The target is the UPF0102 protein GL4_0459 from Alphaproteobacteria.

Target sequence: MTRARTRAYRDGVMAETLTAWLFRLKGYRIVAKRYRSPVGEIDLVATKGGRLAFVEVKHRKTHDEAAYAVTPRQKRRIVRAAQYWIASHPDFVGHAIAFDVVLCAPWTLPQHVENAFPI

Starting minibinder sequence: SMIQEMIDKLVRKLARGLIDVLRKLIKYLKKGKPQDDDDREFLRWLFKKIKKLVKRHQNSDDKEVRELLKELDKLVKEADKVFKKVEKAQQ

A model of the two together, with the target as the first chain:
């Protein structure tokens, strides 16, 4: 029990790092981690072959809590932060913009959901 | 038992995924790209966790669990070896 609680805290801190590695292993380059802007935050920004992914990392307590979809409020914050990113990083003009989600749950590998919400 | 069958099912699923991850990770690490301190700490933690998973289940009565964990053990040892070579080259 004490070990399980400690692991949960460390796994939560490590979720973004794990996600970054899964993207690297898929051939992505990580261009930002834990990006903060005046209008919102993005957990990970990654690029591959002209695709620019803005990634939200979602933590599920169990497998059955798949209803942890990105809420409309979270979606608006992510979209605003992505717009701010693009304005601040002109080198990515012309990249295809994508909003991805990574679902982290105990006892499973993270699930990468490409294009989790439309542009 | 039903509980042990559930555990074996979860271990098989996790081991298959980790085998795939480690094969890709070995390729990536052999490219020799720099790793920051957070990445190195995460990889040390990951290898430790995988080795513990292998130790905990290597004597399972399920043949497929034993075979998957034997492969996983081989891969995590190879990944750890490659990782350490890359660390030394960057000091």
């Amino acid at each position: 029990m004490t070990r399980a609680r400690t692991r949960a805290y460390r796994d939560g801190v490590m979720a973004e790092t794990l996600t970054a590695w899964l993207f690297r292993l898929k051939g992505y380059r990580i261009v930002a981690k834990r990006y903060r802007s005046p209008v919102g935050e993005i957990d990970l920004v990654a690029t591959k072959g002209g695709r620019l992914a803005f990634v939200e990392v979602k933590h599920r307590k169990t497998h059955d809590e798949a209803a942890y979809a990105v809420t409309p409020r979270q979606k608006r914050r992510i979209v605003r932060a992505a717009q701010y990113w693009i304005a601040s990083h002109p080198d990515f003009v012309g990249h295809a913009i994508a909003f991805d989600v990574v679902l982290c749950a105990p006892w499973t590998l993270p699930q990468h959901v490409e294009n989790a919400f439309p542009i | 038992s039903m509980i042990q069958e559930m555990i074996d099912k979860l271990v098989r699923k996790l081991a298959r995924g980790l085998i795939d991850v480690l094969r890709k990770l070995i390729k990536y690490l052999k490219k020799g790209k720099p790793q920051d301190d957070d990445d190195r700490e995460f990889l040390r933690w990951l290898f430790k966790k995988i080795k513990k998973l292998v130790k905990r289940h290597q004597n399972s009565d399920d043949k497929e669990v034993r075979e998957l964990l034997k492969e996983l053990d081989k891969l995590v040892k190879e990944a750890d070896k490659v990782f350490k070579k890359v660390e030394k080259a960057q000091q």

All complexes described here are computer models, and the binding outcomes are predicted from them rather than measured.

What happens when the binder's second helix takes the swap Asp39→Glu?

Predicted affinity decreases sharply. Asp39 lies against the target's Trp21, hydrogen-bonds to it, and forms salt bridges with the target's Arg24 and Lys33. Glutamate keeps the charge but is one methylene longer, which may push the carboxylate out of position. The mutant cannot be placed reliably on the target, so its contacts are unknown. The starting design remains the running best.

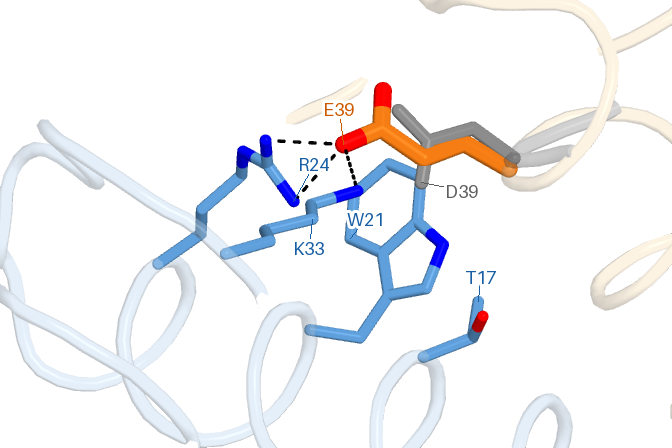
Asp39→Glu beside the target's Thr17, Trp21, Arg24 and Lys33, with the old side chain in gray, the new one in orange and target residues in blue. Each close-up shows one of several predicted models, with close polar atoms joined by dashes; only those that persist from model to model count as bonds in the text.

How does Gln35→Leu fare, in the loop between the binder's first two helices?

It is predicted to boost binding. Both side chains rest against the target's Trp21, but leucine offers a wholly nonpolar surface, probably a better match for the indole ring than a polar amide. The gain comes even though binder Asp39 loses its salt bridge to the target's Lys33 in this model. This mutant becomes the running best, and Leu35 is carried forward.

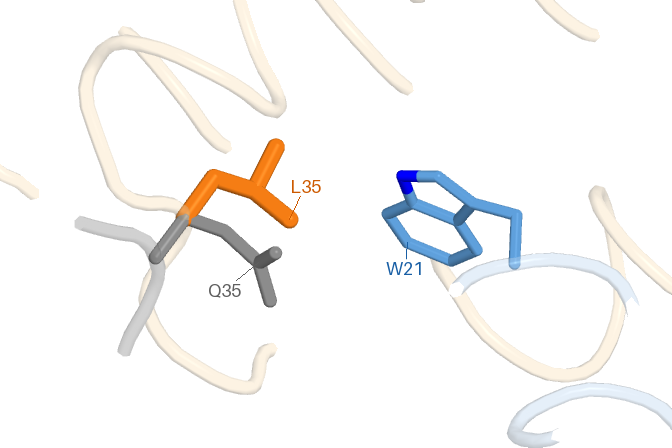
Gln35→Leu next to the target's Trp21.

What does Leu43→Val do in the binder's second helix?

The calculation strongly disfavors it. In the running best, Leu43 only grazes the target's Trp21. Valine makes fuller contact with that ring, but the binder's Leu25 loses touch with the target's Leu25. A shorter side chain that branches at the β-carbon is less suited to a helix and may alter how the binder's helices fit together. Leu43 stays.

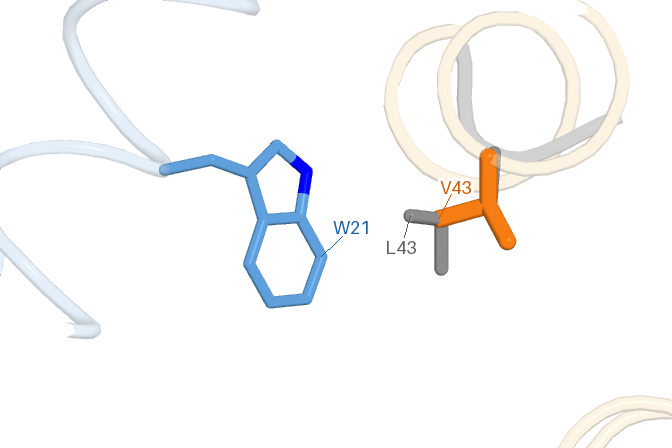
Leu43→Val, shown with Trp21 of the target.

Does Trp45→Ile, also in the second helix, change the prediction?

Predicted affinity stays about the same. Tryptophan and isoleucine both lean on the target's Met14, which suggests that a smaller hydrophobic group can serve this flexible, nonpolar partner as well as a large aromatic ring. With no clear gain, the running best keeps Trp45.

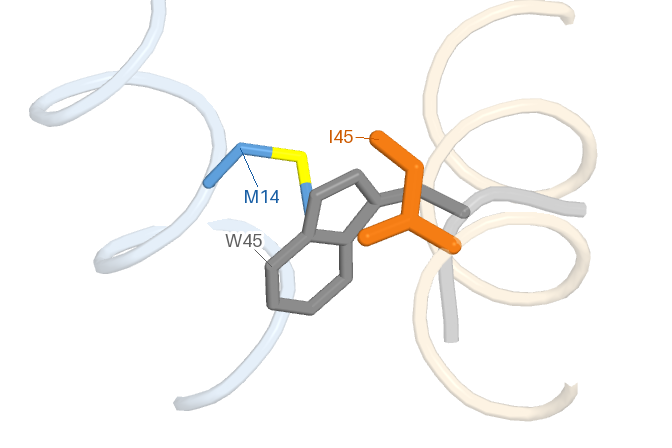
Trp45→Ile alongside the target's Met14.

What comes of Tyr28→Lys in the binder's first helix?

This mutant is expected to be a weaker binder. Tyrosine spans the target's Trp21, Arg24 and Leu25, whereas lysine reaches only Leu25, and the contact between the two chains' Leu25 residues disappears. The binder's Lys33 also comes up against the target's Arg24, bringing two positive charges close. Lost ring packing and added repulsion plausibly outweigh a new salt bridge from binder Asp38 to target Arg34. The swap is dropped.

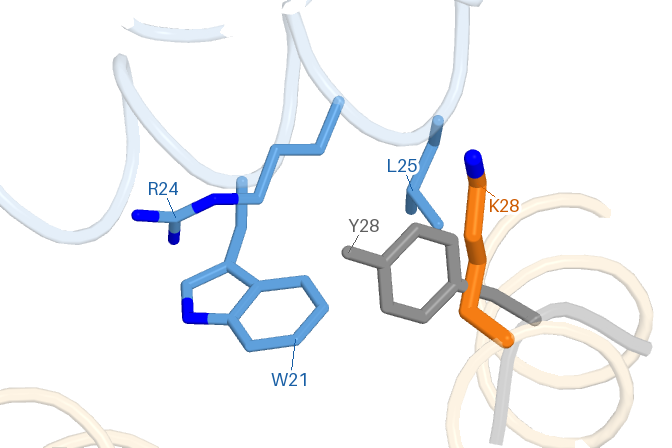
Tyr28→Lys with the target's Trp21, Arg24 and Leu25.

How does the second helix respond to Leu43→Ile?

The predicted effect is negative, though less so than with valine. Isoleucine presses on the target's Trp21 where leucine only brushes it, yet binder residues Leu25 and Tyr28 both part from the target's Leu25. Since isoleucine and leucine are the same size, shape is the likelier cause: both replacements are β-branched, and both cost contacts on the neighboring helix. The running best is unchanged.

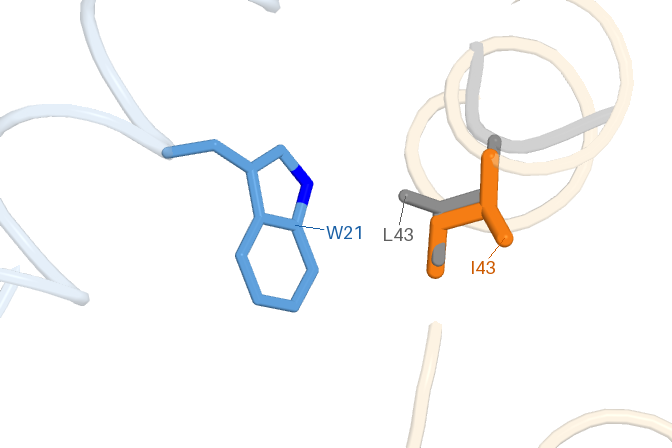
Leu43→Ile near the target's Trp21.

What is the effect of Lys24→Leu in the binder's first helix?

The swap is predicted to diminish binding. Lysine touches the target's Leu25 and so does leucine, so the contacts do not explain the decline. Lysine may suit an interface edge, where its carbon chain can meet a hydrophobic partner while its charged tip stays in water. Lys24 is retained.

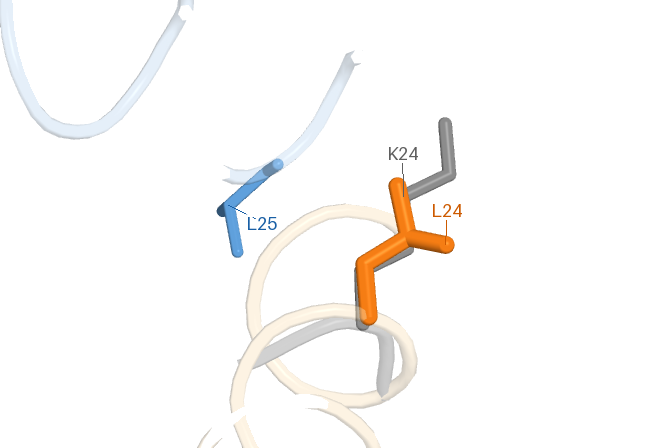
Lys24→Leu beside Leu25 of the target.

And what about Lys24→Arg at the same binder position?

The predicted effect is neutral. Arginine maintains the contact with the target's Leu25. Like lysine, it has a long, flexible stem ending in a positive charge, which probably lets it fill the same role. The swap is not adopted.

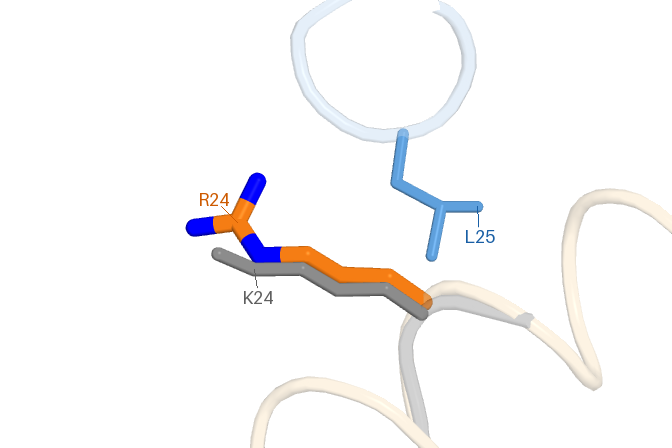
Lys24→Arg with the target's Leu25 in view.

Where does Lys24→Ile leave the binder?

Predicted affinity decreases, and lysine stays. Isoleucine also meets the target's Leu25, so again the contacts give no reason. The pattern across the mutants is more informative: two long, positively charged residues perform alike, and two branched hydrophobic ones do worse. Charge, reach or both appear to matter here, even though the partner is nonpolar.

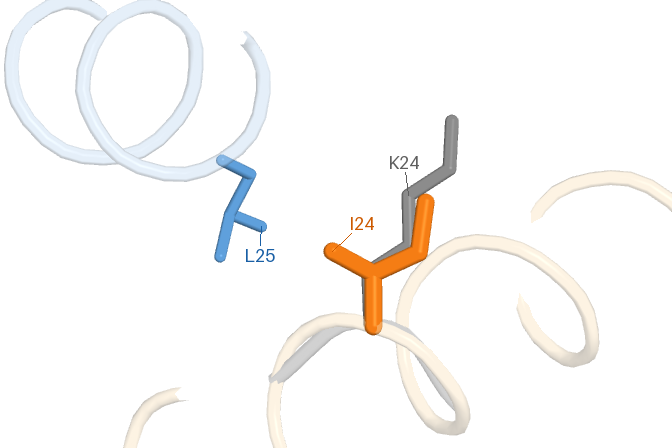
Lys24→Ile next to the target's Leu25.

How does the calculation treat Val21→Ala in the binder's first helix?

It favors the swap. Valine and alanine each make only glancing contact with the target's Leu25, and binder Tyr28 loses its own contact with that residue, so direct contacts do not account for the gain. Alanine is smaller and forms helices more readily, so it may steady the helix or give its neighbors room to settle. Ala21 joins Leu35 in the new running best.

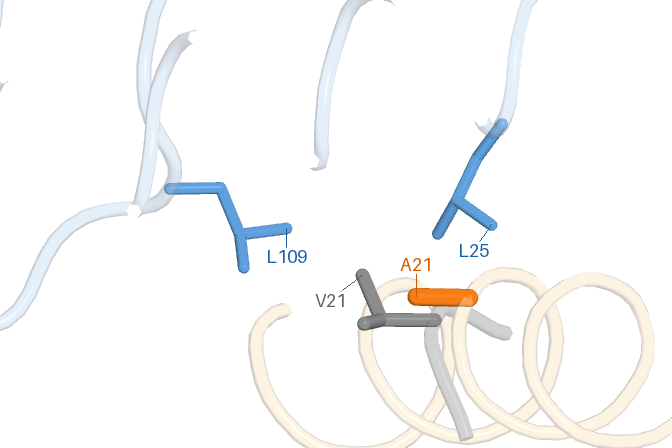
Val21→Ala with the target's Leu25 and Leu109.

What does Asp39→Glu do now that the binder carries Ala21 and Leu35?

The mutant is expected to be a far weaker binder. Aspartate in this running best bridges to both Arg24 and Lys33 of the target and hydrogen-bonds to its Trp21. Glutamate preserves both salt bridges and lies against Trp21 and Arg24, but the hydrogen bond is gone. Charge alone therefore seems insufficient, and the shorter side chain may be what lets one carboxylate reach all three partners. Asp39 stays.

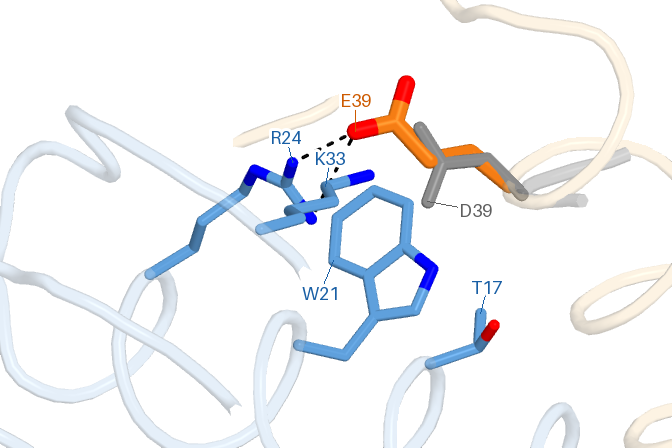
Asp39→Glu among the target's Thr17, Trp21, Arg24 and Lys33.

What follows from Asp8→Asn, early in the binder's first helix?

Predicted binding is essentially unchanged. Neither residue makes lasting contact with the target, so removing the negative charge has no direct interaction to disturb or improve. The running best keeps Asp8.

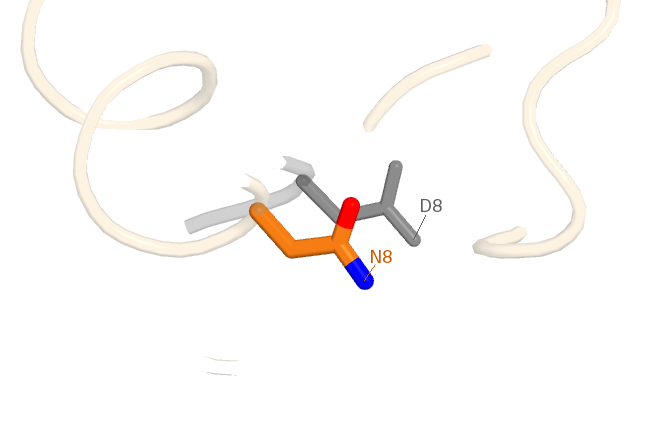
Asp8→Asn, with no target residue close enough to be drawn.

How does Lys33→Glu in the binder's loop turn out?

The calculation has no clear preference, and the swap is set aside. Although the binder's Lys33 approaches the target's Arg24 in the Tyr28→Lys mutant, it has no steady partner on the target in the running best. Glutamate finds none either, which probably explains why reversing the charge matters so little.

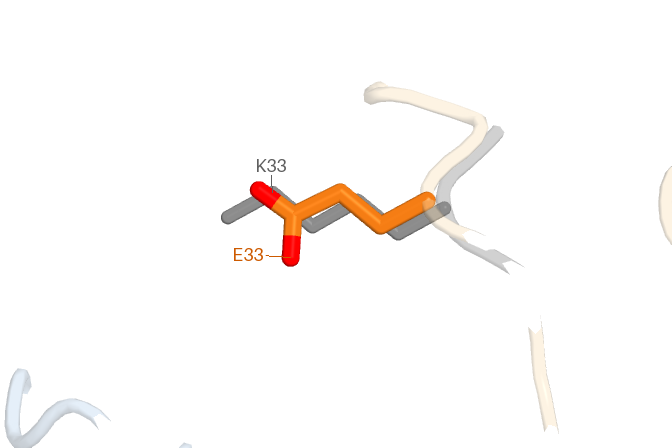
The binder's Lys33→Glu swap, with no target residue near enough to show.

What does the binder's second helix make of Asp39→Met?

The predicted effect is strongly negative. Methionine touches the target's Trp21 and Arg24 but forms neither the hydrogen bond nor the two salt bridges of aspartate. The losses extend to the binder's loop, where Leu35 leaves the target's Trp21 and Asp36 no longer pairs with the target's Lys33. This suggests that Asp39 also helps hold the loop against the target, and it remains in the running best.

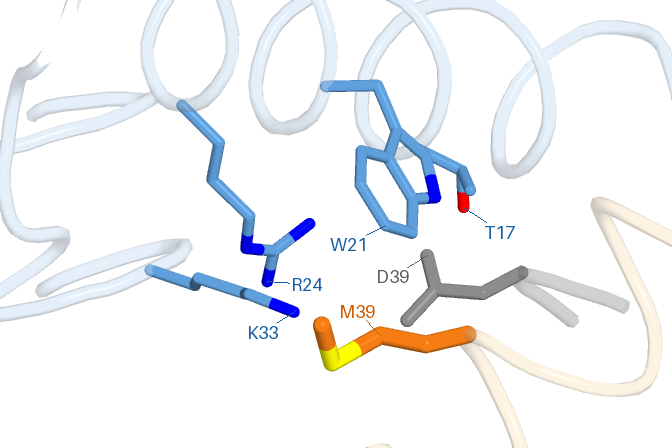
Asp39→Met with Thr17, Trp21, Arg24 and Lys33 of the target.

Does Lys30→Glu, near the end of the binder's first helix, make a difference?

This mutant is expected to bind about as well as the running best. Neither lysine nor glutamate engages the target consistently, and the sign of the charge here seems unimportant. The swap is not carried forward.

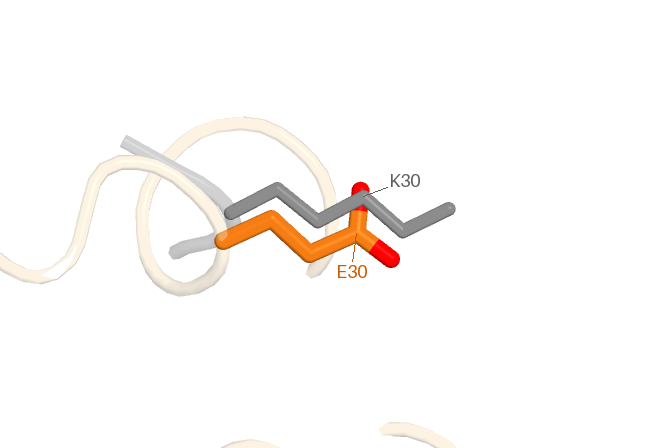
Lys30→Glu, with no target residue within drawing range.

What is the result of Lys49→Ile in the binder's second helix?

Predicted affinity holds roughly level. Position 49 has no persistent target contact before or after the swap. Elsewhere, binder Leu14 gains a contact with target Thr108, and binder Asp38 forms a salt bridge with target Arg34. Extra contacts in a model do not necessarily improve the prediction, and Lys49 is kept.

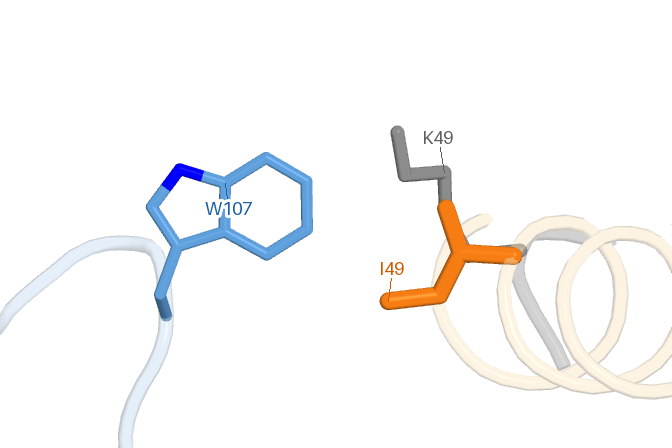
Lys49→Ile, shown with the target's Trp107.

How does Lys13→Met in the binder's first helix compare?

It is neither favored nor disfavored by the calculation. Lysine just skims the target's Leu109, while methionine makes no stable contact with the target. So light a touch apparently contributes little, and the running best stands.

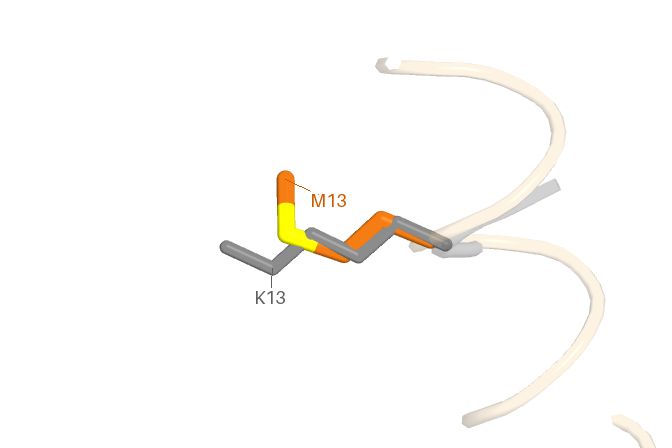
Lys13→Met, with no target residue close enough to appear.

Which design comes out best overall?

It is the one carrying Gln35→Leu and Val21→Ala. Its predicted affinity is far higher than that of the starting design, and its interface is modeled with confidence.

Final sequence: SMIQEMIDKLVRKLARGLIDALRKLIKYLKKGKPLDDDDREFLRWLFKKIKKLVKRHQNSDDKEVRELLKELDKLVKEADKVFKKVEKAQQ

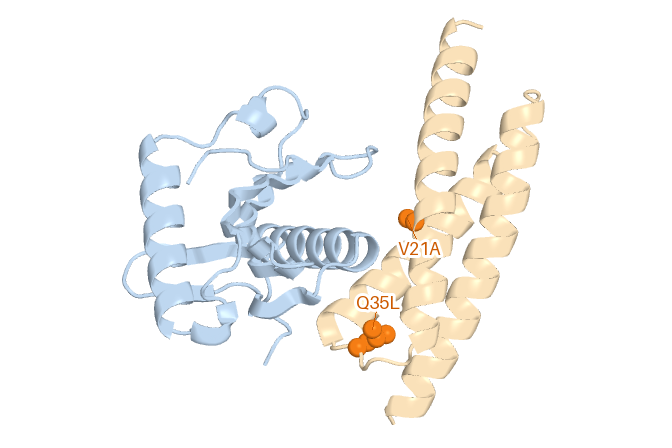
The whole final complex, with the target in pale blue, the binder in pale orange and the side chains from Val21→Ala and Gln35→Leu as orange spheres.

What does this target want from a binder?

The predictions favor a binder that surrounds the target's Trp21 with nonpolar and aromatic side chains, here Leu25, Tyr28, Leu35, Phe42 and Leu43. They also strongly favor a short acidic residue at binder position 39, where aspartate hydrogen-bonds to that tryptophan and pairs with the target's Arg24 and Lys33. Within the binder, leucine is preferred to glutamine at 35, alanine to valine at 21, and a long, positively charged residue to a branched hydrophobic one at 24.

Other contacts extend the modeled interface. Binder Phe42 also covers the target's Met14, Thr17 and Leu18, binder Leu14 and Leu18 meet the target's Leu109, and binder Asp36 pairs with the target's Lys33, though no swap tests these positions. At binder position 45, either tryptophan or isoleucine serves against the target's Met14.

The predictions argue against lengthening the binder's Asp39 or making it nonpolar, placing a β-branched residue at 43, trading Tyr28 for lysine, or putting leucine or isoleucine at 24. The charge changes tried at binder positions 8, 13, 30, 33 and 49, which have little or no contact with the target, leave predicted binding about where it is.